# Reading an acid-rich strand surface: nanobody edits against a DUF2283 domain

The most distinctive residue at this site is a glutamate in the middle of an exposed strand of the target. It has an aspartate close by and greasy side chains on either side, so a binder has to satisfy negative charge and oily surface at once. The target is a DUF2283 domain-containing protein, and the binder is a nanobody.

Every gain, loss and tie described below is a computational estimate, as are the structures; nothing here was measured.

Target sequence: MKVIYDSETDTLTVVFTDTPVAESDEDKPGVILDYDAAGNLVSLEILDASRRVGLPHGIEYQVIPSGVSL

Starting nanobody: QVKLEESGGGLVQAGGSLRLSCAASGRTEDIRSMGWFRQTPGKERELVAAIYLRIGVTHYADSVKGRFTISRDNAKSTVYLQMNSLKPEDTAVYYCAARLYFSDLRYWGPGTQVTVSS

Structure prediction before any mutation:
Amino acid sequence: MKVIYDSETDTLTVVFTDTPVAESDEDKPGVILDYDAAGNLVSLEILDASRRVGLPHGIEYQVIPSGVSL
Amino acid sequence: QVKLEESGGGLVQAGGSLRLSCAASGRTEDIRSMGWFRQTPGKERELVAAIYLRIGVTHYADSVKGRFTISRDNAKSTVYLQMNSLKPEDTAVYYCAARLYFSDLRYWGPGTQVTVSS
């Protein structure tokens, strides 16, 4: 998973997978969702990100292993 | 790789109009968005306008809203910047830029000079 903040455009991009994009949608203004051919979300982009999500001092990644299966 | 070439810059009187073009070549199917930045000597580049090629979503700097329009022709892999009601403050080198899907890199054209005389 890749998180990219571009300070020159104030955009935040989250890439979940590198599967080719087949369809994109802006269901809410300033939020662009990218889907593969099977309909899985592969990336998203948030415009005007500093006004929407706040600029993080860092990114916290946590895995909560609950009910871990084999 | 993506290669970008700008055209349409030049000298124009205040209140006039110019249309910039940026043609993309190479791996153009991988381009998420294209746009225009401008820079005056001694200052940082600033975003002017951007367009998302697949869905046509646009974004403008506040200083150009209502005067500039970005558009696309996906068949030609080209974006345009229609600049109306030009002001001397719009004088800058205008750079075309492209961002690919899944990349933190931005590709740049060589730039084209726009000069607005009073």
């Amino acid at each position: 998973m890749k998180v990219i903040y571009d300070s020159e455009t104030d955009t935040l991009t989250v890439v979940f997978t590198d599967t080719p994009v087949a369809e994109s949608d802006e269901d809410k203004p300033g939020v662009i969702l990218d889907y593969d051919a099977a309909g899985n979300l592969v990336s998203l982009e948030i415009l005007d990100a500093s006004r929407r999500v706040g600029l993080p001092h860092g990114i916290e990644y946590q895995v909560i292993p609950s009910g871990v299966s084999l | 790789q993506v290669k970008l070439e700008e055209s349409g810059g030049g000298l124009v009187q205040a209140g006039g109009s110019l249309r910039l073009s940026c043609a993309a070549s190479g791996r153009t199917e991988d381009i998420r968005s294209m746009g225009w930045f401008r820079q005056t000597p001694g200052k940082e580049r600033e975003l002017v306008a951007a367009i998302y090629l697949r869905i046509g979503v646009t974004h403008y700097a506040d200083s150009v809203k209502g005067r500039f329009t970005i558009s696309r022709d996906n068949a030609k892999s080209t974006v345009y910047l229609q600049m109306n009601s030009l002001k001397p403050e719009d004088t800058a080198v205008y750079y075309c830029a492209a961002r690919l899907y899944f990349s933190d890199l931005r590709y740049w054209g060589p730039g084209t000079q726009v000069t607005v005389s009073s």

Numbering simply counts along each chain, so it differs from the usual antibody schemes. The glutamate is target Glu45, and its acidic neighbour is Asp34. Asp6 and Glu8 add more negative charge, while Ile4, Val21, Ile32 and Leu47 supply the greasy patches. In the starting model, binder Arg32, Arg99 and Arg106 faced the acids, and Tyr52, Ile55, Tyr101 and Phe102 covered much of the rest.

## 1. I55D and Y101F

The first candidate carried one edit in CDR2, I55D, and one in CDR3, Y101F. It was expected to be a weaker binder, so the parent sequence stayed as it was. Ile55 had rested against target Ser24 and Ile32, and Tyr101 against Val21. The model gave no reliable placement for either replacement. A likely reason is that I55D put a negative charge where a greasy side chain had met Ile32, on a target already rich in acids. The pair cannot show what Y101F did alone.

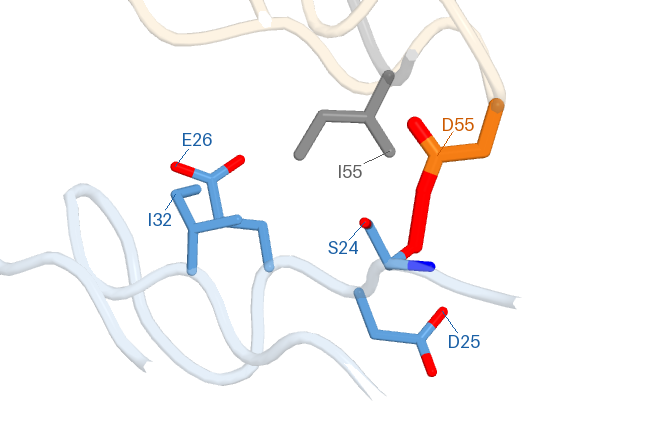
Close-up of I55D, with the old side chain in gray, the new one in orange and target residues Ser24, Asp25, Glu26 and Ile32 in blue. Each close-up shows one of several predicted models, with close polar atoms joined by dashes; the text follows the consensus of the predictions, so the two can differ.

## 2. Y52N and R106N

This candidate combined Y52N in CDR2 with R106N in CDR3. Predicted affinity fell, and the parent sequence was kept. Tyr52 had lain against target Ile32, Glu45 and Leu47 and hydrogen-bonded to Glu45. Arg106 had formed salt bridges with Asp6 and Glu8. Asparagine is smaller than tyrosine and, unlike arginine, uncharged, so both edits probably gave up something useful. The new contacts could not be modelled with confidence, and the two effects remain tangled.

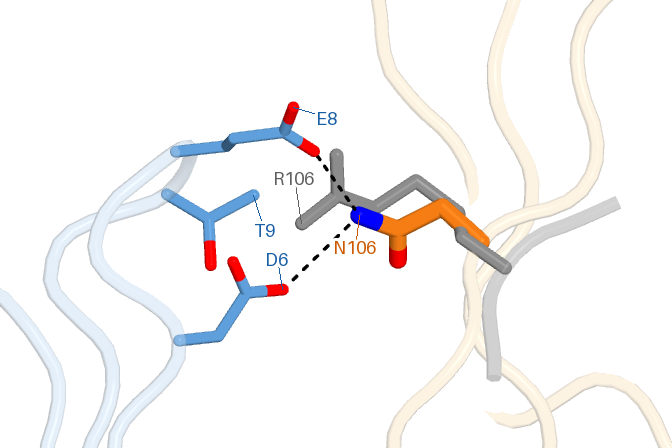
Close-up of R106N, with target residues Asp6, Glu8 and Thr9.

## 3. R54H and S103I

Here the edits were R54H in CDR2 and S103I in CDR3. The candidate's predicted affinity was lower than that of the parent sequence, which therefore stood. The Arg54 side chain had hydrogen-bonded to the backbone of target Val21 and Ala22 and had also touched Val21, Glu23 and Ser24. Ser103 had only grazed Ile4. With no dependable placement for either new side chain, the contacts do not show which edit did the harm.

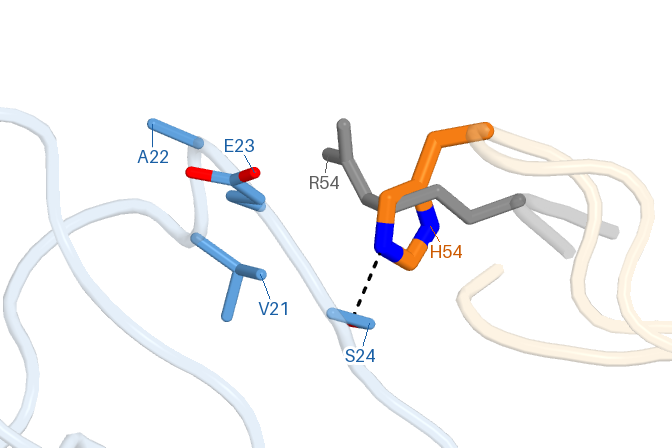
Close-up of R54H, with target residues Val21, Ala22, Glu23 and Ser24.

## 4. R32Q, Y52S, R99G and R106W

Four edits came together: R32Q in CDR1, Y52S in CDR2, and R99G and R106W in CDR3. Predicted affinity fell sharply, and the parent sequence was retained. Arg32 had paired with target Asp34 and Glu45. Arg99 had paired with Glu45 and hydrogen-bonded to Thr13, while Arg106 had paired with Asp6 and Glu8. Tyr52 had covered Ile32 and Leu47 beside Glu45. Losing positive charge at 99 and 106, opposite acids, plausibly contributed. No edit can be blamed singly, and the new interface was not modelled reliably.

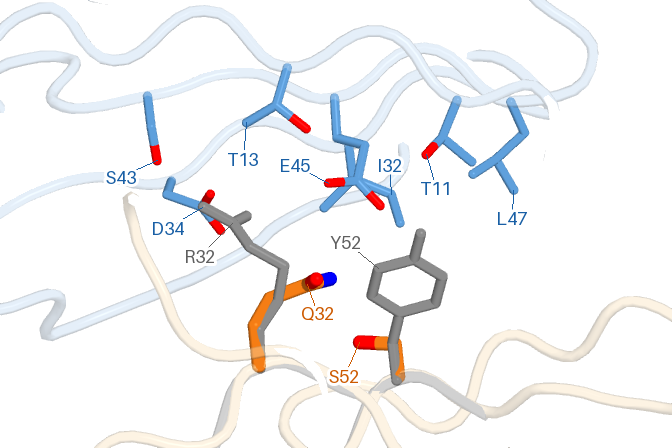
Close-up of R32Q and Y52S, laid onto the earlier design's pose, with target residues Thr11, Thr13, Ile32, Asp34, Ser43, Glu45 and Leu47.

## 5. R32L and I55V

This candidate paired R32L in CDR1 with I55V in CDR2. It was expected to be a stronger binder and became the new parent sequence, carrying both edits. Leu32 lost the salt bridges to target Asp34 and Glu45 but still touched Glu45. Val55 kept Ser24 and Ile32 and added Asp25. Nearby, Tyr52 exchanged its hydrogen bond to Glu45 for one to Thr11, and Tyr101 reached Asp34. These changes don't plainly explain the gain, especially with two salt bridges gone, and the edits were not separated.

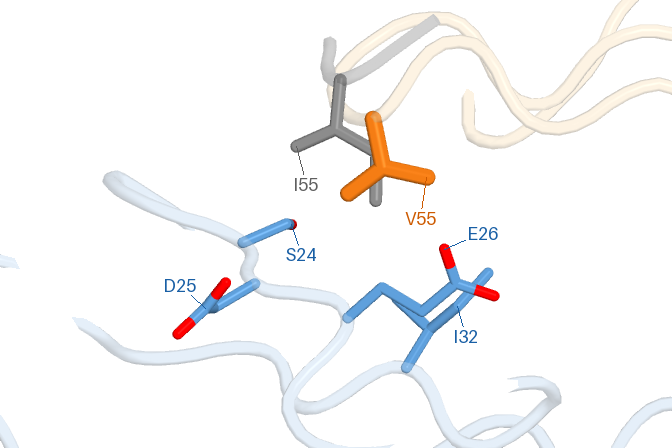
Close-up of I55V, with target residues Ser24, Asp25, Glu26 and Ile32.

## 6. R99P and Y101T

Both edits, R99P and Y101T, fell in CDR3. Predicted affinity was far lower, leaving the parent sequence in place. Arg99 had hydrogen-bonded to target Thr13. Tyr101 had lain against Val21 and Asp34 and hydrogen-bonded to Ser24. Threonine has no aromatic ring to cover that surface, which may account for part of the loss. Neither replacement was placed confidently, so the share owed to R99P is unknown.

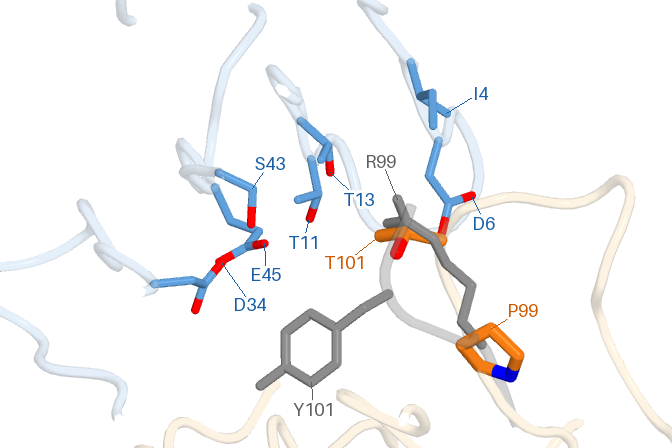
Close-up of Y101T and R99P, laid onto the earlier design's pose, with target residues Ile4, Asp6, Thr11, Thr13, Asp34, Ser43 and Glu45.

## 7. V55I and R99I

This candidate joined V55I in CDR2 to R99I in CDR3. It was expected to be a much weaker binder, and the parent sequence did not change. Val55 had touched target Ser24, Asp25 and Ile32, a setting where isoleucine is a modest change in size. R99I was more drastic: it removed a positive charge from an acidic neighbourhood, along with the side chain that had hydrogen-bonded to Thr13. That makes R99I the likelier cause, though the model offered no trustworthy new contacts to confirm it.

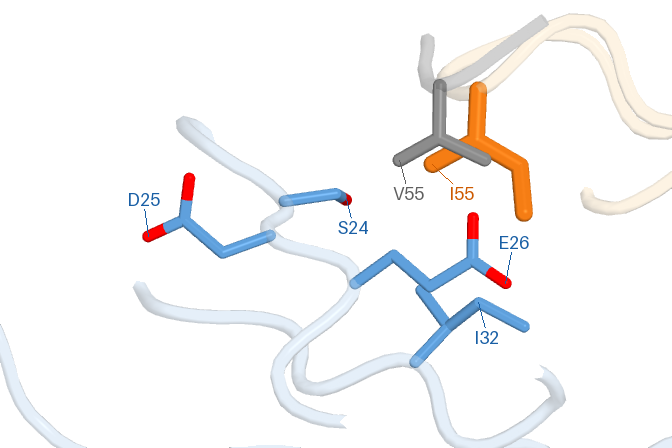
Close-up of V55I, with target residues Ser24, Asp25, Glu26 and Ile32.

## 8. V55I and R106K

V55I appeared again, this time beside R106K in CDR3. Predicted affinity was essentially unchanged, and the parent sequence was kept without these edits. Ile55 still touched target Ser24 and Ile32 but no longer Asp25. Lys106 held the salt bridge to Asp6 and formed one with Glu8, as expected if positive charge is what matters there. Framework Arg45 also paired with Glu8, while Val57 lost Leu47 and Tyr101 lost Asp34. Since V55I was tolerated here, R99I looks still more suspect in the previous candidate.

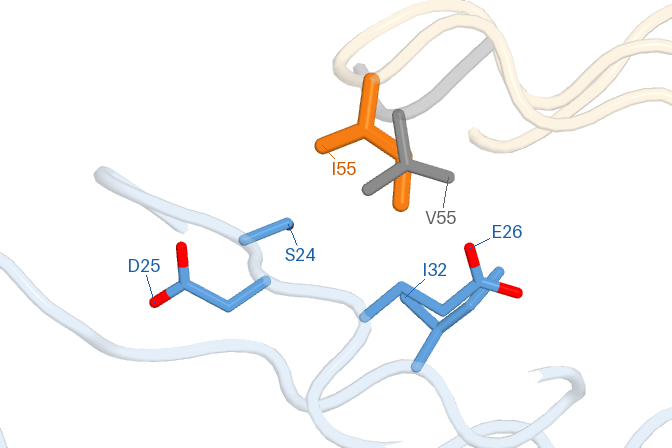
Close-up of V55I, with target residues Ser24, Asp25, Glu26 and Ile32.

## 9. H59Q and Y101F

The edits were H59Q, in CDR2, and Y101F, in CDR3. Predicted affinity rose, and this candidate became the parent sequence with both edits. His59 had only skimmed target Glu8 and Thr9, whereas the Gln59 side chain hydrogen-bonded to the backbone of Thr9. Phe101 kept Val21 and Asp34 but gave up tyrosine's hydrogen bond to Ser24. Arg106 also gained a salt bridge with Glu8. The new polar contact from Gln59 may have helped, but the edits were not tested apart. Y101F had also been present in the first, weaker-predicted candidate, so it now seems an unlikely culprit there.

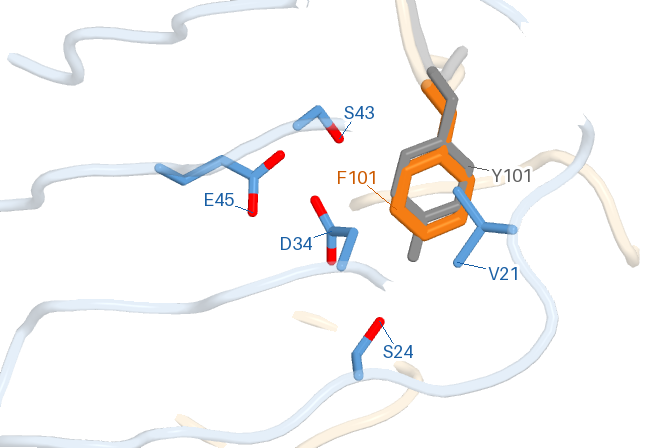
Close-up of Y101F, with target residues Val21, Ser24, Asp34, Ser43 and Glu45.

## 10. F102I and D104V

Two more CDR3 positions changed, through F102I and D104V. This candidate was expected to be a weaker binder, so the parent sequence remained. Phe102 had covered target Val15, Asp18, Thr19, Val21, Val42 and Ser43, while its backbone hydrogen-bonded to Lys2. Ile102 kept only a faint contact with Lys2. Val104, by contrast, still touched Ile4 as Asp104 had. The loss of the large aromatic side chain at 102 is the more probable reason, although D104V cannot be cleared.

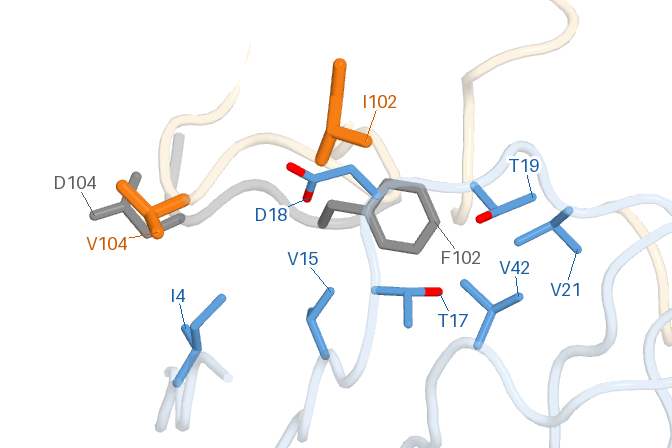
Close-up of F102I and D104V, with target residues Ile4, Val15, Thr17, Asp18, Thr19, Val21 and Val42.

## 11. F101V and D104G

This candidate carried F101V and D104G, again in CDR3. Predicted affinity dropped by a large margin, and the parent sequence stood. Phe101 had lain against target Val21 and Asp34; Val101 made only faint contacts, among them Val21. Gly104, lacking a side chain, hardly met Ile4. Losses spread further: Arg54 gave up its hydrogen bond to the Ala22 backbone, and Phe102 left Thr19 and Val21. Valine is probably too small to replace the ring at 101, but D104G may share the blame.

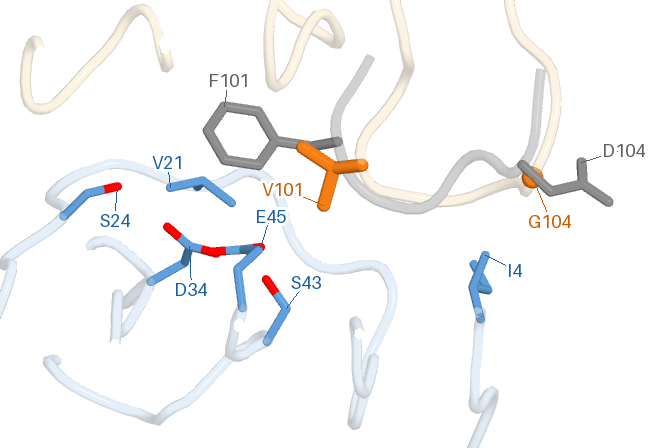
Close-up of F101V and D104G, with target residues Ile4, Val21, Ser24, Asp34, Ser43 and Glu45.

## 12. Q59S and F102Y

The pair here was Q59S in CDR2 and F102Y in CDR3. Predicted affinity was lower, and the parent sequence was retained. Ser59 lost the hydrogen bond to the Thr9 backbone and had no lasting contact with the target. Tyr102 kept the backbone hydrogen bond to Lys2, yet the broad contacts Phe102 had made from Val15 to Ser43 were gone. Tyrosine's added polarity may suit this partly greasy pocket poorly. Both positions lost contacts, so the fall cannot be divided between them.

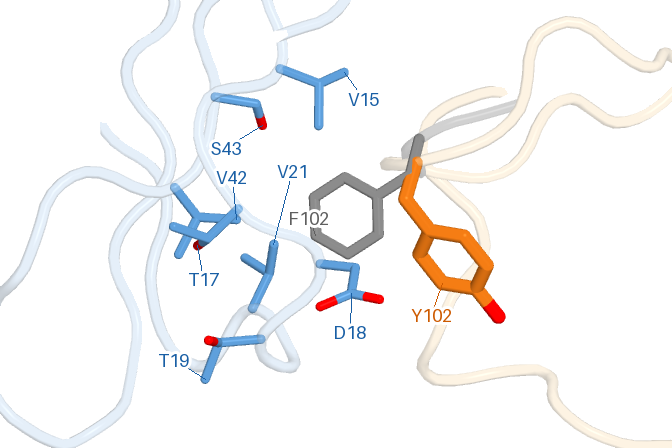
Close-up of F102Y, with target residues Val15, Thr17, Asp18, Thr19, Val21, Val42 and Ser43.

## 13. L32R and V57R

L32R in CDR1 was joined by V57R in CDR2. The prediction was a tie, with affinity expected to be about the same, and the parent sequence was left unaltered. Arg32 formed a salt bridge with target Glu45, and Arg57 formed one with Glu26 while still touching Leu47. Arg99 also paired with Asp6. Against that, Tyr52 lost its hydrogen bond to Thr11, Arg99 lost Thr13, and Arg106 lost its salt bridge to Glu8. The new charge pairs were perhaps offset by these losses.

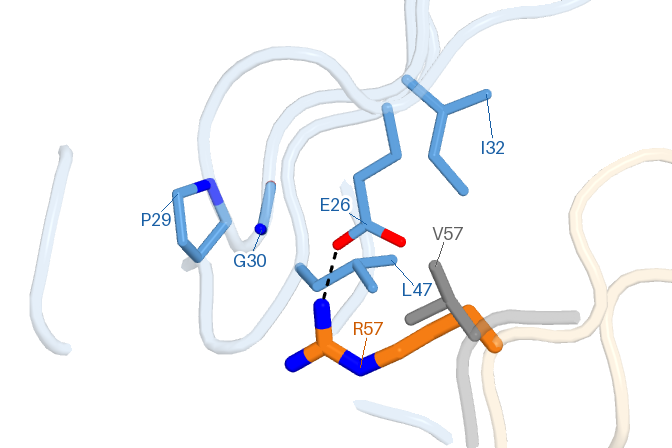
Close-up of V57R, with target residues Glu26, Pro29, Gly30, Ile32 and Leu47.

## 14. Y52S and V57K

Both edits, Y52S and V57K, sat in CDR2. The candidate was expected to be a far weaker binder, and the parent sequence held. Tyr52 had lain against target Ile32 and Leu47 and hydrogen-bonded to Thr11; Val57 had touched Glu26 and Leu47. Serine is much too small to cover the same greasy surface, a likely source of trouble. A positive residue at 57 had just been tolerated as arginine, which also points towards Y52S, but no confident model settles it.

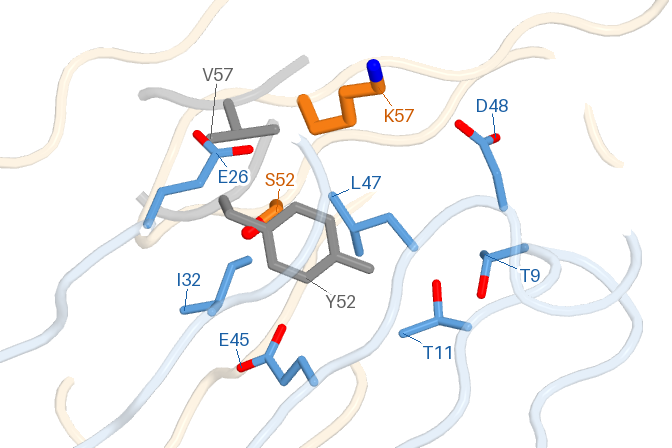
Close-up of Y52S and V57K, with target residues Thr9, Thr11, Glu26, Ile32, Glu45, Leu47 and Asp48.

## 15. R54V and S103Y

This candidate brought together R54V in CDR2 and S103Y in CDR3. Predicted affinity fell steeply, so the parent sequence was kept. Val54 lost the hydrogen bonds to the backbone of target Val21 and Ala22 but touched Glu23 and Ser24. Tyr103 merely brushed Lys2. Elsewhere, Tyr52 lost Thr11, Phe101 exchanged Asp34 for Pro20, and Phe102 lost Val15. The contacts do not reveal which edit was responsible for so large a fall.

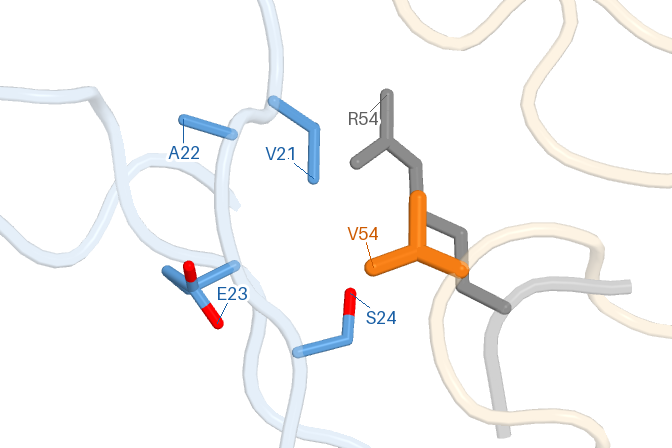
Close-up of R54V, with target residues Val21, Ala22, Glu23 and Ser24.

## 16. I31F, L32R, R54L and R106K

Four edits arrived together: I31F and L32R in CDR1, R54L in CDR2, and R106K in CDR3. Predicted affinity was higher, and the candidate became the parent sequence with all four. Arg32 formed salt bridges with target Asp34 and Glu45, a sensible match of opposite charges. Leu54 lost the arginine's backbone hydrogen bonds but touched Glu23 and Ser24. Lys106 preserved both salt bridges, to Asp6 and Glu8. Tyr52 regained its hydrogen bond to Glu45 while losing the one to Thr11. Phe31, like Ile31, had no steady contact, and the gain cannot be assigned to any one edit.

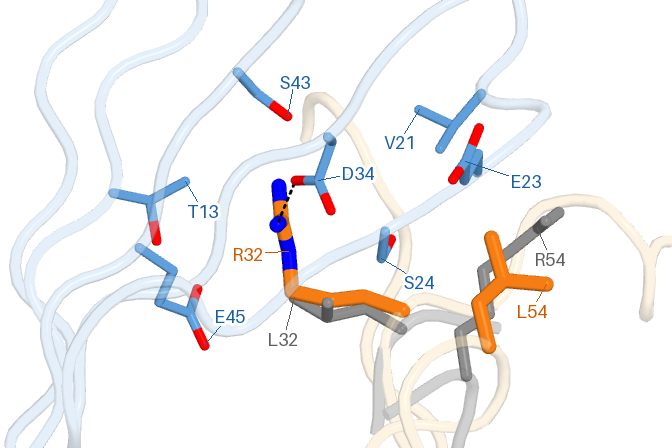
Close-up of R54L and L32R, with target residues Thr13, Val21, Glu23, Ser24, Asp34, Ser43 and Glu45.

## 17. Y52M, V55N, F101L and K106R

This candidate changed CDR2 through Y52M and V55N, and CDR3 through F101L and K106R. Predicted affinity was much lower, and the parent sequence stayed. Met52 lost target Leu47 and the hydrogen bond to Glu45. Asn55 gained a hydrogen bond to Ser24 but lost Asp25 and Ile32. Leu101 kept Val21 but not Asp34, and Arg99 lost its contacts with Asp6 and Thr11. Arg106 retained both salt bridges, so K106R is the least likely cause. Fewer aromatic and greasy contacts probably hurt, with the shares unresolved.

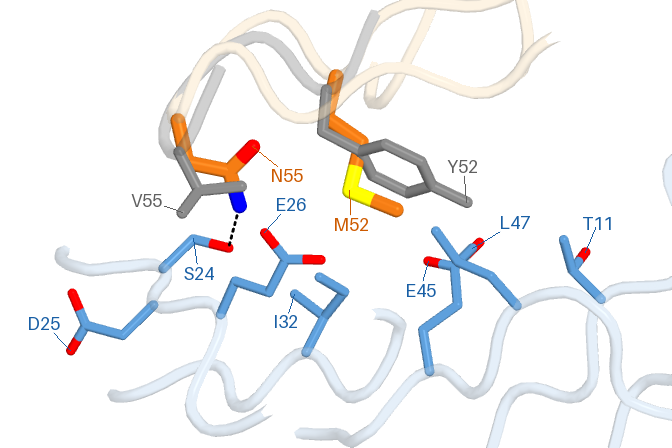
Close-up of Y52M and V55N, with target residues Thr11, Ser24, Asp25, Glu26, Ile32, Glu45 and Leu47.

## The overall best

The candidate from trial 16 finished as the overall best, with a far higher predicted affinity than the starting nanobody. It differs from the start by I31F, R54L, I55V, H59Q, Y101F and R106K; position 32 went to leucine and back to arginine. Its modelled interface is only moderately confident.

Final nanobody: QVKLEESGGGLVQAGGSLRLSCAASGRTEDFRSMGWFRQTPGKERELVAAIYLLVGVTQYADSVKGRFTISRDNAKSTVYLQMNSLKPEDTAVYYCAARLFFSDLKYWGPGTQVTVSS

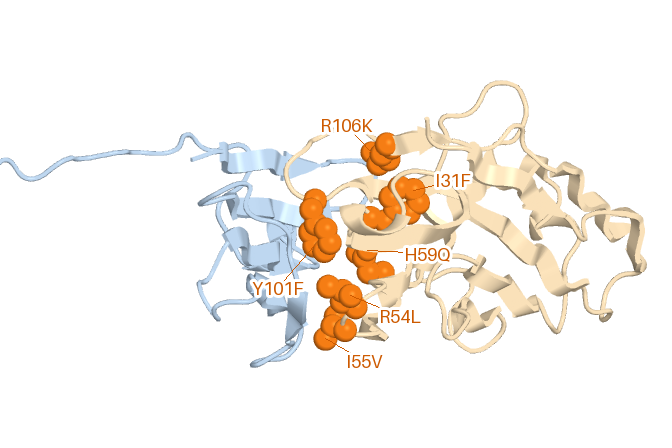
The whole final complex, with the target in pale blue, the binder in pale orange and the side chains that differ from the start as orange spheres.

## What this target wants from a binder

The predictions favor positive charge opposite the target's acids. At 106, lysine and arginine both kept the salt bridges to Asp6 and Glu8, while asparagine and tryptophan appeared only in weaker-predicted candidates. Arginine at 99 looks valuable too, since glycine, proline and isoleucine all came with large predicted losses. Position 32 is more forgiving: both arginine and leucine featured in improved candidates.

They also favor aromatic rings at three places. Tyr52 bridges Glu45 and its greasy neighbours, and every replacement tried came with a predicted loss. Phe102 did better than isoleucine or tyrosine. At 101, phenylalanine served well, whereas threonine, valine and leucine did not. Partner edits were always present, so these are strong hints, not proofs.

Position 55 suits a compact greasy side chain, valine or isoleucine; aspartate and asparagine are best avoided. Gln59 is favored for its reach to the Thr9 backbone. Position 57 accepted valine, and arginine without a predicted penalty. Leucine at 54 belongs to the best design, but the failures with histidine and valine there came with changes at Ser103, so the cause is open. The role of Asp104 is equally unsettled. Above all, the predictions advise against trading the central rings or the arginine at 99 for small, uncharged side chains.